The target was a response regulatory domain-containing protein: MQIGVDSQRSIENKRVFVVESDEINSMGLQFMLADENETHVLSSVSAAIDKSQAWPPHLVLLGIGLIRSEGATLINLIKAAMNNVRILLVCDSADDSAVKAALAQGADGTLLTPLRIETVRRKVDSALGRAVPISIPVVRS

The starting binder was an antibody Fv, its heavy (HC) and light (LC) chains each numbered sequentially: VH: QVQLQESGPGLVKPSQTLSLTCSFSGFSLSNSLISIGWIRQPSGKGLEWLAHIYFNGIKFYNPSLKSRLTISKDTSKNQVSLKITSVTAADTAVYFCAHFGLKPDSQDYWGQGTLVTVSS VL: DIQMTQSTSSLSASVGDRVTITCRASQSIYNYLNWYQQKPGKAVKLLIYYASSLQSGVPSRFSGSGSGTDYTLTISSLQQEDFATYFCQQDLSIDITFGQGTKLEIK

The predicted pose of the binder on its target:
Amino acid sequence: MQIGVDSQRSIENKRVFVVESDEINSMGLQFMLADENETHVLSSVSAAIDKSQAWPPHLVLLGIGLIRSEGATLINLIKAAMNNVRILLVCDSADDSAVKAALAQGADGTLLTPLRIETVRRKVDSALGRAVPISIPVVRS
Amino acid sequence: QVQLQESGPGLVKPSQTLSLTCSFSGFSLSNSLISIGWIRQPSGKGLEWLAHIYFNGIKFYNPSLKSRLTISKDTSKNQVSLKITSVTAADTAVYFCAHFGLKPDSQDYWGQGTLVTVSS
Amino acid sequence: DIQMTQSTSSLSASVGDRVTITCRASQSIYNYLNWYQQKPGKAVKLLIYYASSLQSGVPSRFSGSGSGTDYTLTISSLQQEDFATYFCQQDLSIDITFGQGTKLEIK
Repeated sequence: MQIGVDSQRSIENKRVFVVESDEINSMGLQFMLADENETHVLSSVSAAIDKSQAWPPHLVLLGIGLIRSEGATLINLIKAAMNNVRILLVCDSADDSAVKAALAQGADGTLLTPLRIETVRRKVDSALGRAVPISIPVVRS
Repeated sequence: QVQLQESGPGLVKPSQTLSLTCSFSGFSLSNSLISIGWIRQPSGKGLEWLAHIYFNGIKFYNPSLKSRLTISKDTSKNQVSLKITSVTAADTAVYFCAHFGLKPDSQDYWGQGTLVTVSS
Repeated sequence: DIQMTQSTSSLSASVGDRVTITCRASQSIYNYLNWYQQKPGKAVKLLIYYASSLQSGVPSRFSGSGSGTDYTLTISSLQQEDFATYFCQQDLSIDITFGQGTKLEIK
């Protein structure tokens, strides 16, 4: 019997890029996620694309301010540069037109500010395909 | 000053490959989010987007034409090229290259266009 | 594929007139809508980006408005140099598409 073999391999090859212009949010996300993920804070989308060539991420946490300044086509560019990447938008409202535009272009969800460690970890784990407690939908009339 | 200029063959026979070159100055493709694209306008018709290329070689093609299009860049010559295979009379158009800048600056610059006629 | 429709293909007006040109998208485009001016023998010129933002160097008589699927370019007092063809274009999607164009002619 081989106990602990799985714990010796790289159990977290999951790479998470944080691309957020708000330094408090980016540092907070790094703090919340670094224990369970290889988390990289990138200063710009171009830096993230460049790093992704050698170190492809599984997940990008993207500040909505970048969509406001650079457009929703940024989602298309990120997905073209980074194979099979998931994208969560860091934003203060899901009703924002920039959020809606980014979701229409293929972003995978949102992380609403103010950031809560439990919520952030749960959404990131779900986006990475990790085991999440099964929620049975309410089947009521 | 940003400037773009198209060059092409003027006349191409059906079934041949159309090759176009965009020469540019006043900016560098080393800027990560800048793209150069090709747009065409058939006589009496509207504008049709063909392709974009970014600094790092990422490319996007019009899905309806993708099988016939190839976009490439030569950063040492400040040139972007477009090839269209198996041309027909429907490919007769004025061909523009354009530089698409980052918003909010939204500084878009277009070349003057070059006419290409497909005729036997 | 997001289709852009300019229902008016040509429009006649006189110098000094107020002119409106309309554009409709086949789906909501969240103000990712640009207006271009095309004159024969000249480079295509960006006038308006993000539905209502005026490009640097464009006269203030040009303005853009609209939301959702319906957008409008307005020229408040038409000048001789404004006779041209005007195209709307969406850039919500990287697969950009253009309206058919509206030719503005001297009455």

Every structure and outcome here was predicted by a model, and none was measured experimentally.

The HC Y54->D/LC Y30->F variant was predicted to lose much of its affinity. In the parent, the best design so far, HC Y54 lay against target L77, and LC Y30 against target K100 and A101. The variant could not be placed reliably. A carboxylate beside a leucine was a plausible cause, although the substitutions were not separated.

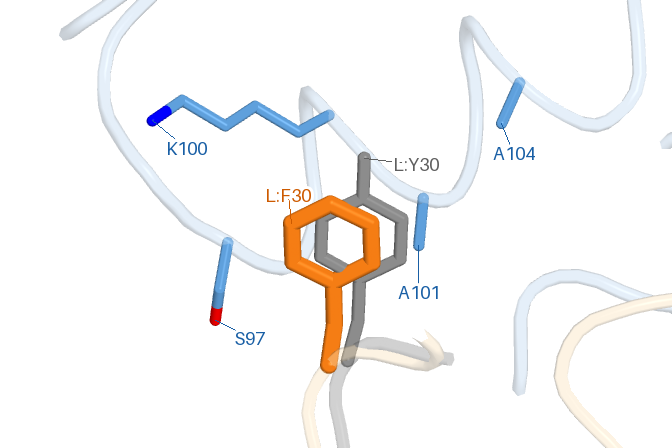
LC Y30->F is overlaid on the parent's pose near target K100 and A101, with the old side chain gray, the new one orange and the target's residues blue. These views use one predicted model apiece and draw its polar contacts as dashes; some don't hold up in repeat predictions, and the text doesn't count them.

With LC Y30->Q/LC L92->W, the modelled binder held the target far less firmly. LC L92 had rested on target A101 and Q105, beside the patch covered by LC Y30, and no dependable binding geometry remained. Glutamine may have offered too little flat surface, or tryptophan too much bulk.

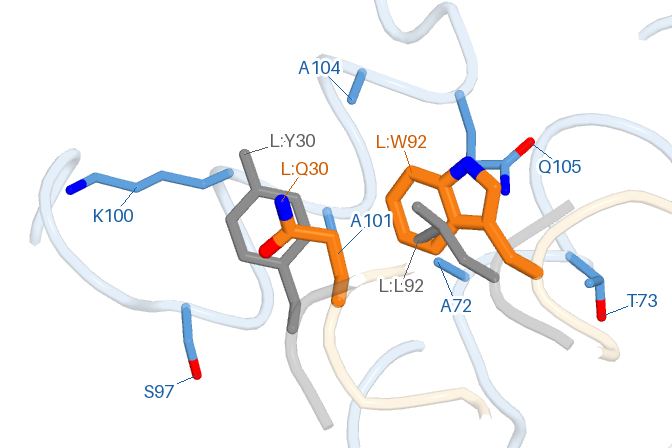
LC Y30->Q/LC L92->W is shown with target K100, A101 and Q105.

HC Y54->W/LC D91->T seemed binding-neutral in the prediction, so the parent stayed. Tryptophan covered target L77 as tyrosine had, suggesting that either aromatic ring suited this leucine. LC position 91 only grazed target T73 before and after, and a new contact between HC L102 and target E70 brought no net benefit.

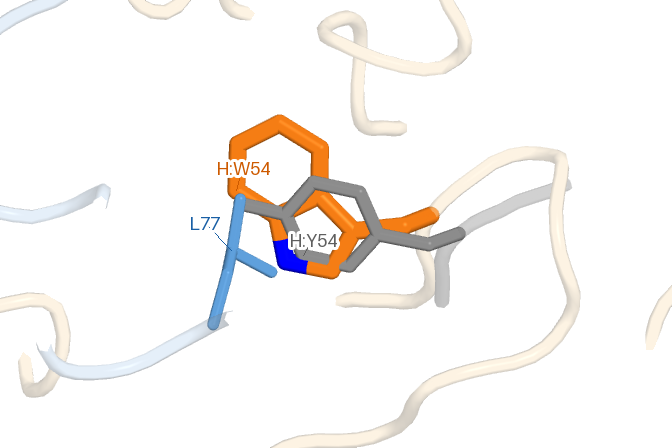
HC Y54->W is shown beside target L77.

HC F55->A gave a binder computed to be tighter than the parent, and it was carried forward. The phenylalanine had only brushed target D50, and alanine made no lasting contact. The contacts did not explain the gain, though a large hydrophobic ring may have been a poor neighbor for a carboxylate.

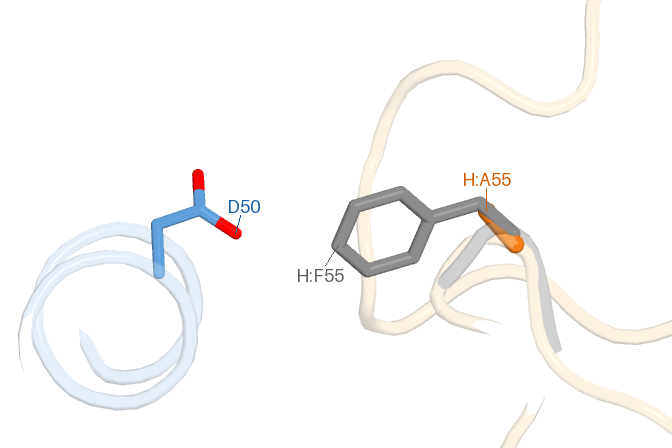
HC F55->A is shown near target D50.

The LC I94->L variant was predicted to lose affinity. Both residues sat against target T73 and N76 and hydrogen-bonded to N76 through their backbone, so the contacts left the loss unexplained. Isoleucine branches closer to the backbone, which perhaps fitted the surface or supported the loop better.

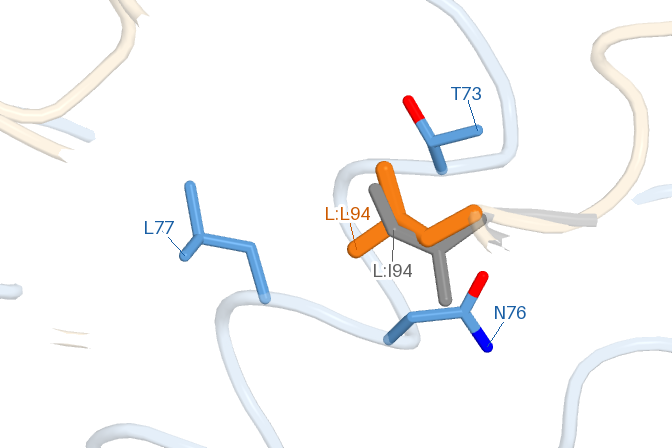
LC I94->L is shown with target T73, N76 and L77.

With LC Y30->R/LC Y32->Q, the binder was expected to hold the target far less firmly. The parent's tyrosines had together covered target G71, A72, K100 and A101, whereas the variant found no convincing placement. Glycine and alanine leave shallow surfaces that rings can cover well, and flexible polar side chains were probably poor replacements. Arginine also risked repulsion from target K100.

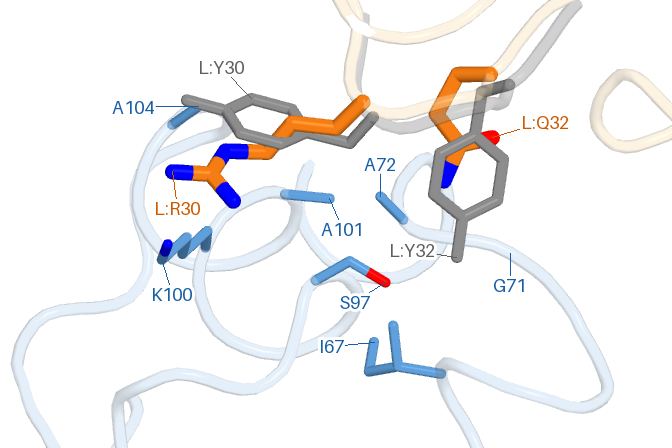
LC Y30->R/LC Y32->Q is overlaid on the parent's pose near target G71, A72, K100 and A101.

HC L33->Y/HC F60->R seemed to hurt predicted binding severely. HC L33 had nestled against target V45, S46 and L74, and HC F60 against target L77 and A80. The new complex was too uncertain to interpret. Tyrosine may have crowded the first site, while arginine brought a charge to the nonpolar second one.

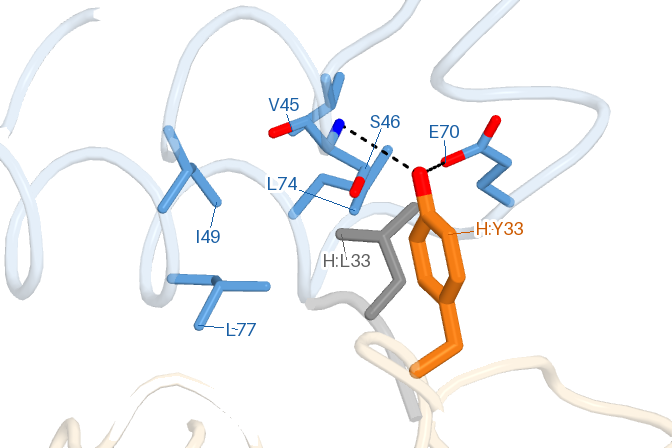
HC L33->Y is shown among target V45, S46, L74 and L77.

HC S32->A/HC P104->L produced a tighter binder in the model and became the parent. HC A32 stayed against target I49 and hydrogen-bonded to target S46 through its backbone, so the serine hydroxyl appeared dispensable. Where proline had simply touched target S69, HC L104 formed a backbone-to-backbone hydrogen bond with it and also reached target E70 and G71. HC L33 additionally met target L77. Replacing proline frees a backbone NH and relaxes a loop, an attractive explanation, but neither substitution was tried alone.

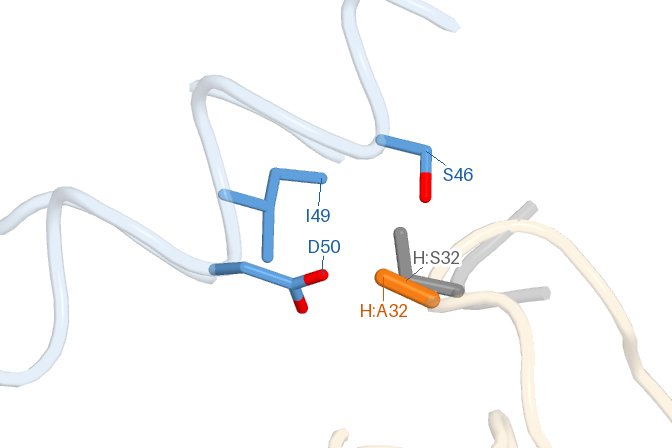
HC S32->A is shown with target S46, I49 and D50.

The LC Y30->Q/LC L92->T variant was predicted to suffer a large loss of affinity. LC Q30 touched target S97 and A101 but no longer K100, and LC T92 gave up the leucine's seat on target A101 and Q105, merely skimming A72 and Q105. HC L104 also lost its hydrogen bond to target S69. Despite some new contacts elsewhere, the smaller, polar pair probably covered this helix too poorly.

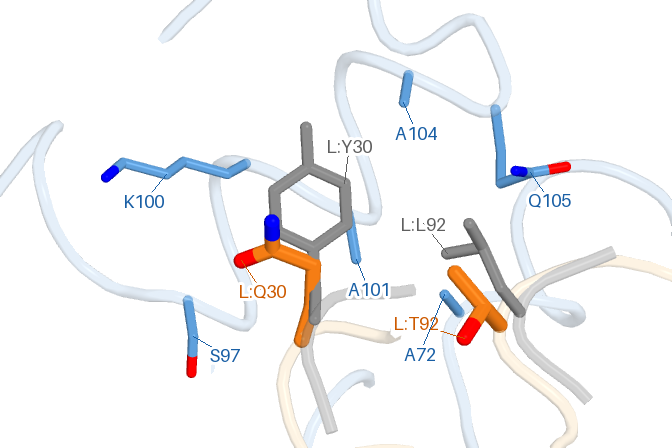
LC Y30->Q/LC L92->T is shown with target S97, K100, A101 and Q105.

With HC L33->I/LC S93->F, the modelled binder held the target much less firmly. Isoleucine kept target V45, L74 and L77 but traded S46 for E70, while phenylalanine leaned on target Q105, which serine had scarcely reached. Meanwhile, HC L104 lost its hydrogen bond to target S69 and its contacts with E70 and G71. That disturbance in CDR-H3 may have outweighed the local gains.

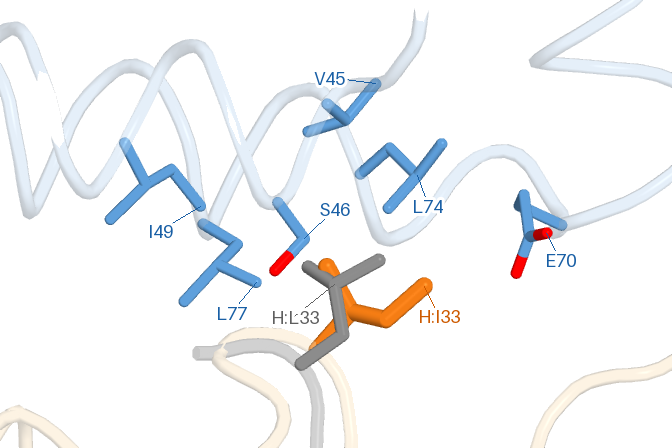
HC L33->I is shown among target V45, S46, E70, L74 and L77.

HC N56->R/HC K103->S seemed to help binding in the prediction, and both substitutions were carried forward. Asparagine had hardly reached target I49 and A81, whereas the longer, positively charged arginine formed a salt bridge with target D50. HC position 103 remained at the fringe of target S69 and E70. Elsewhere, HC A32 settled against target S46 and HC I58 drew away from target A80. The salt bridge was the likeliest source of the gain, though it was not isolated.

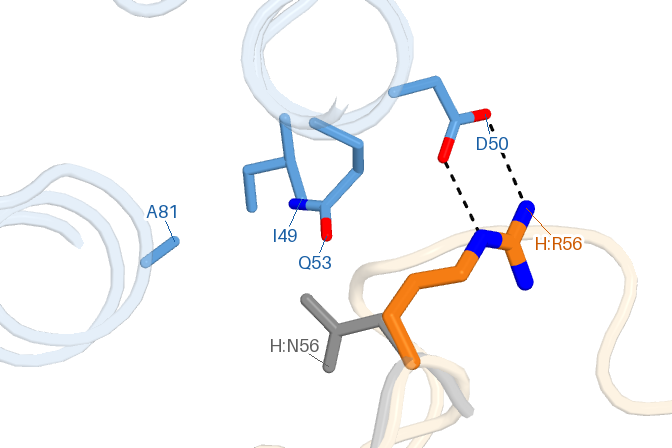
HC N56->R is shown with target I49, D50, Q53 and A81.

LC Y30->F/LC Y32->M gave a binder computed to be looser than the parent. Both new side chains retained the old packing partners, and methionine added target A98. However, the backbone hydrogen bonds from LC position 30 to target S97 and from HC L104 to target S69 disappeared, as did the contact of HC F60 with target L77. Hydrophobic coverage alone apparently did not seat the binder as the tyrosines had.

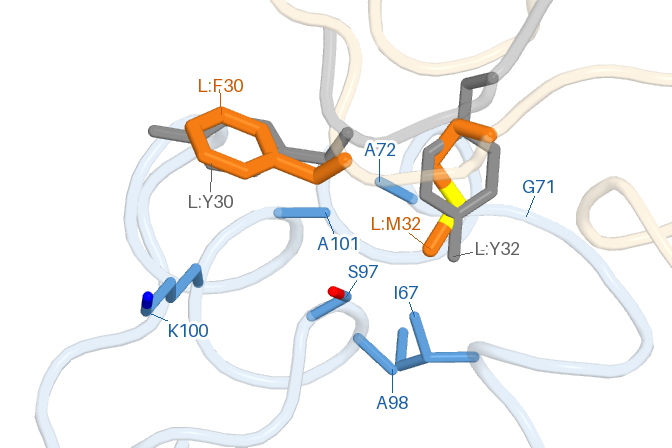
LC Y30->F/LC Y32->M is shown with target G71, A72, S97, A98, K100 and A101.

The HC Y54->N/LC S93->Q variant was predicted to lose affinity sharply. HC Y54 had covered target L77, while LC S93 had only glanced off target T73, N76 and Q105. No trustworthy arrangement emerged for the variant. Loss of the ring was the stronger suspect, since the variant with aspartate at HC position 54 had also fared badly and the one with tryptophan had not.

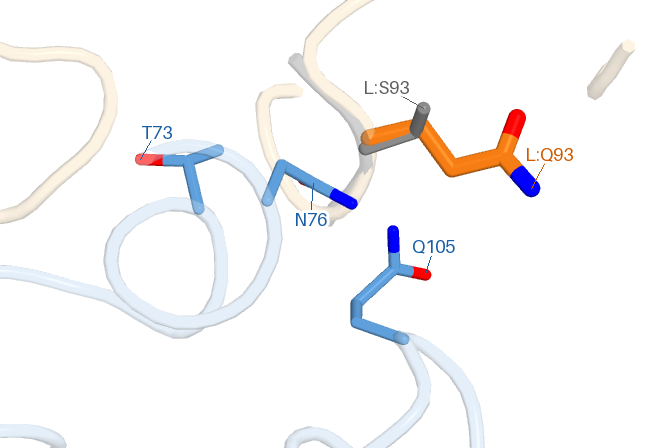
LC S93->Q is overlaid on the parent's pose near target T73, N76 and Q105.

With HC L33->W, the binder was expected to hold the target less firmly. Leucine had contacted target V45, S46, L74 and L77, but tryptophan met only S46 and I49. The neighboring HC N31 and HC A32 both lost their hydrogen bonds to target S46. The indole was probably too large for the hydrophobic site and displaced the loop.

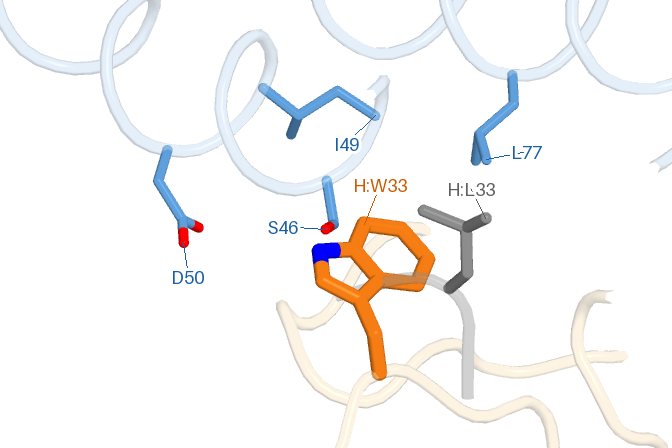
HC L33->W is shown near target S46, I49 and L77, with the parent overlaid on the variant's pose.

The best design, predicted to bind far better than the starting Fv, combined HC S32->A/HC F55->A/HC N56->R/HC K103->S/HC P104->L with an unchanged LC: VH: QVQLQESGPGLVKPSQTLSLTCSFSGFSLSNALISIGWIRQPSGKGLEWLAHIYARGIKFYNPSLKSRLTISKDTSKNQVSLKITSVTAADTAVYFCAHFGLSLDSQDYWGQGTLVTVSS VL: DIQMTQSTSSLSASVGDRVTITCRASQSIYNYLNWYQQKPGKAVKLLIYYASSLQSGVPSRFSGSGSGTDYTLTISSLQQEDFATYFCQQDLSIDITFGQGTKLEIK

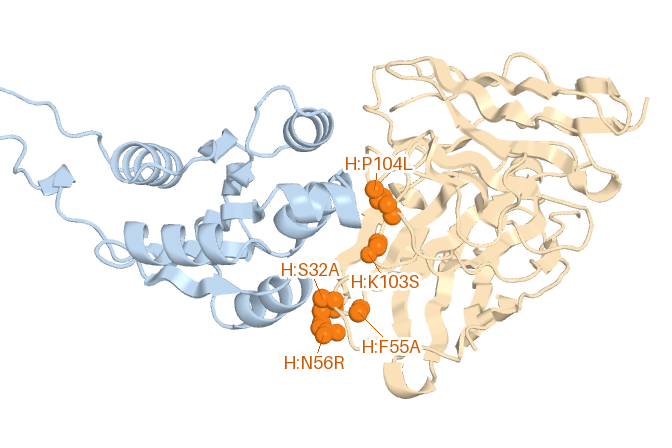
The final complex is shown with the target pale blue, the binder pale orange and the side chains that differ from the start as orange spheres.

The predictions favored a hydrophobic center over target V45, L74, L77, A80 and A81, supplied by leucine at HC 33, an aromatic ring at HC 54, and HC I58 and HC F60. Around it, they favored small residues at HC 32 and HC 55, hydrogen bonds from CDR-H1 to target S46, arginine at HC 56 facing target D50, and leucine at HC 104 with its backbone paired to target S69. On the LC, they favored tyrosines at 30 and 32 and leucine at 92 around target A101, with isoleucine at 94 against target T73 and N76.

The predictions disfavored replacing the contacting aromatic rings with charged or small polar side chains, enlarging or reshaping HC L33, and even swapping LC I94 for its isomer. Most of these preferences came from paired substitutions, so each position's share remained uncertain. Extra packing was not favored where it came at the expense of the backbone hydrogen bonds.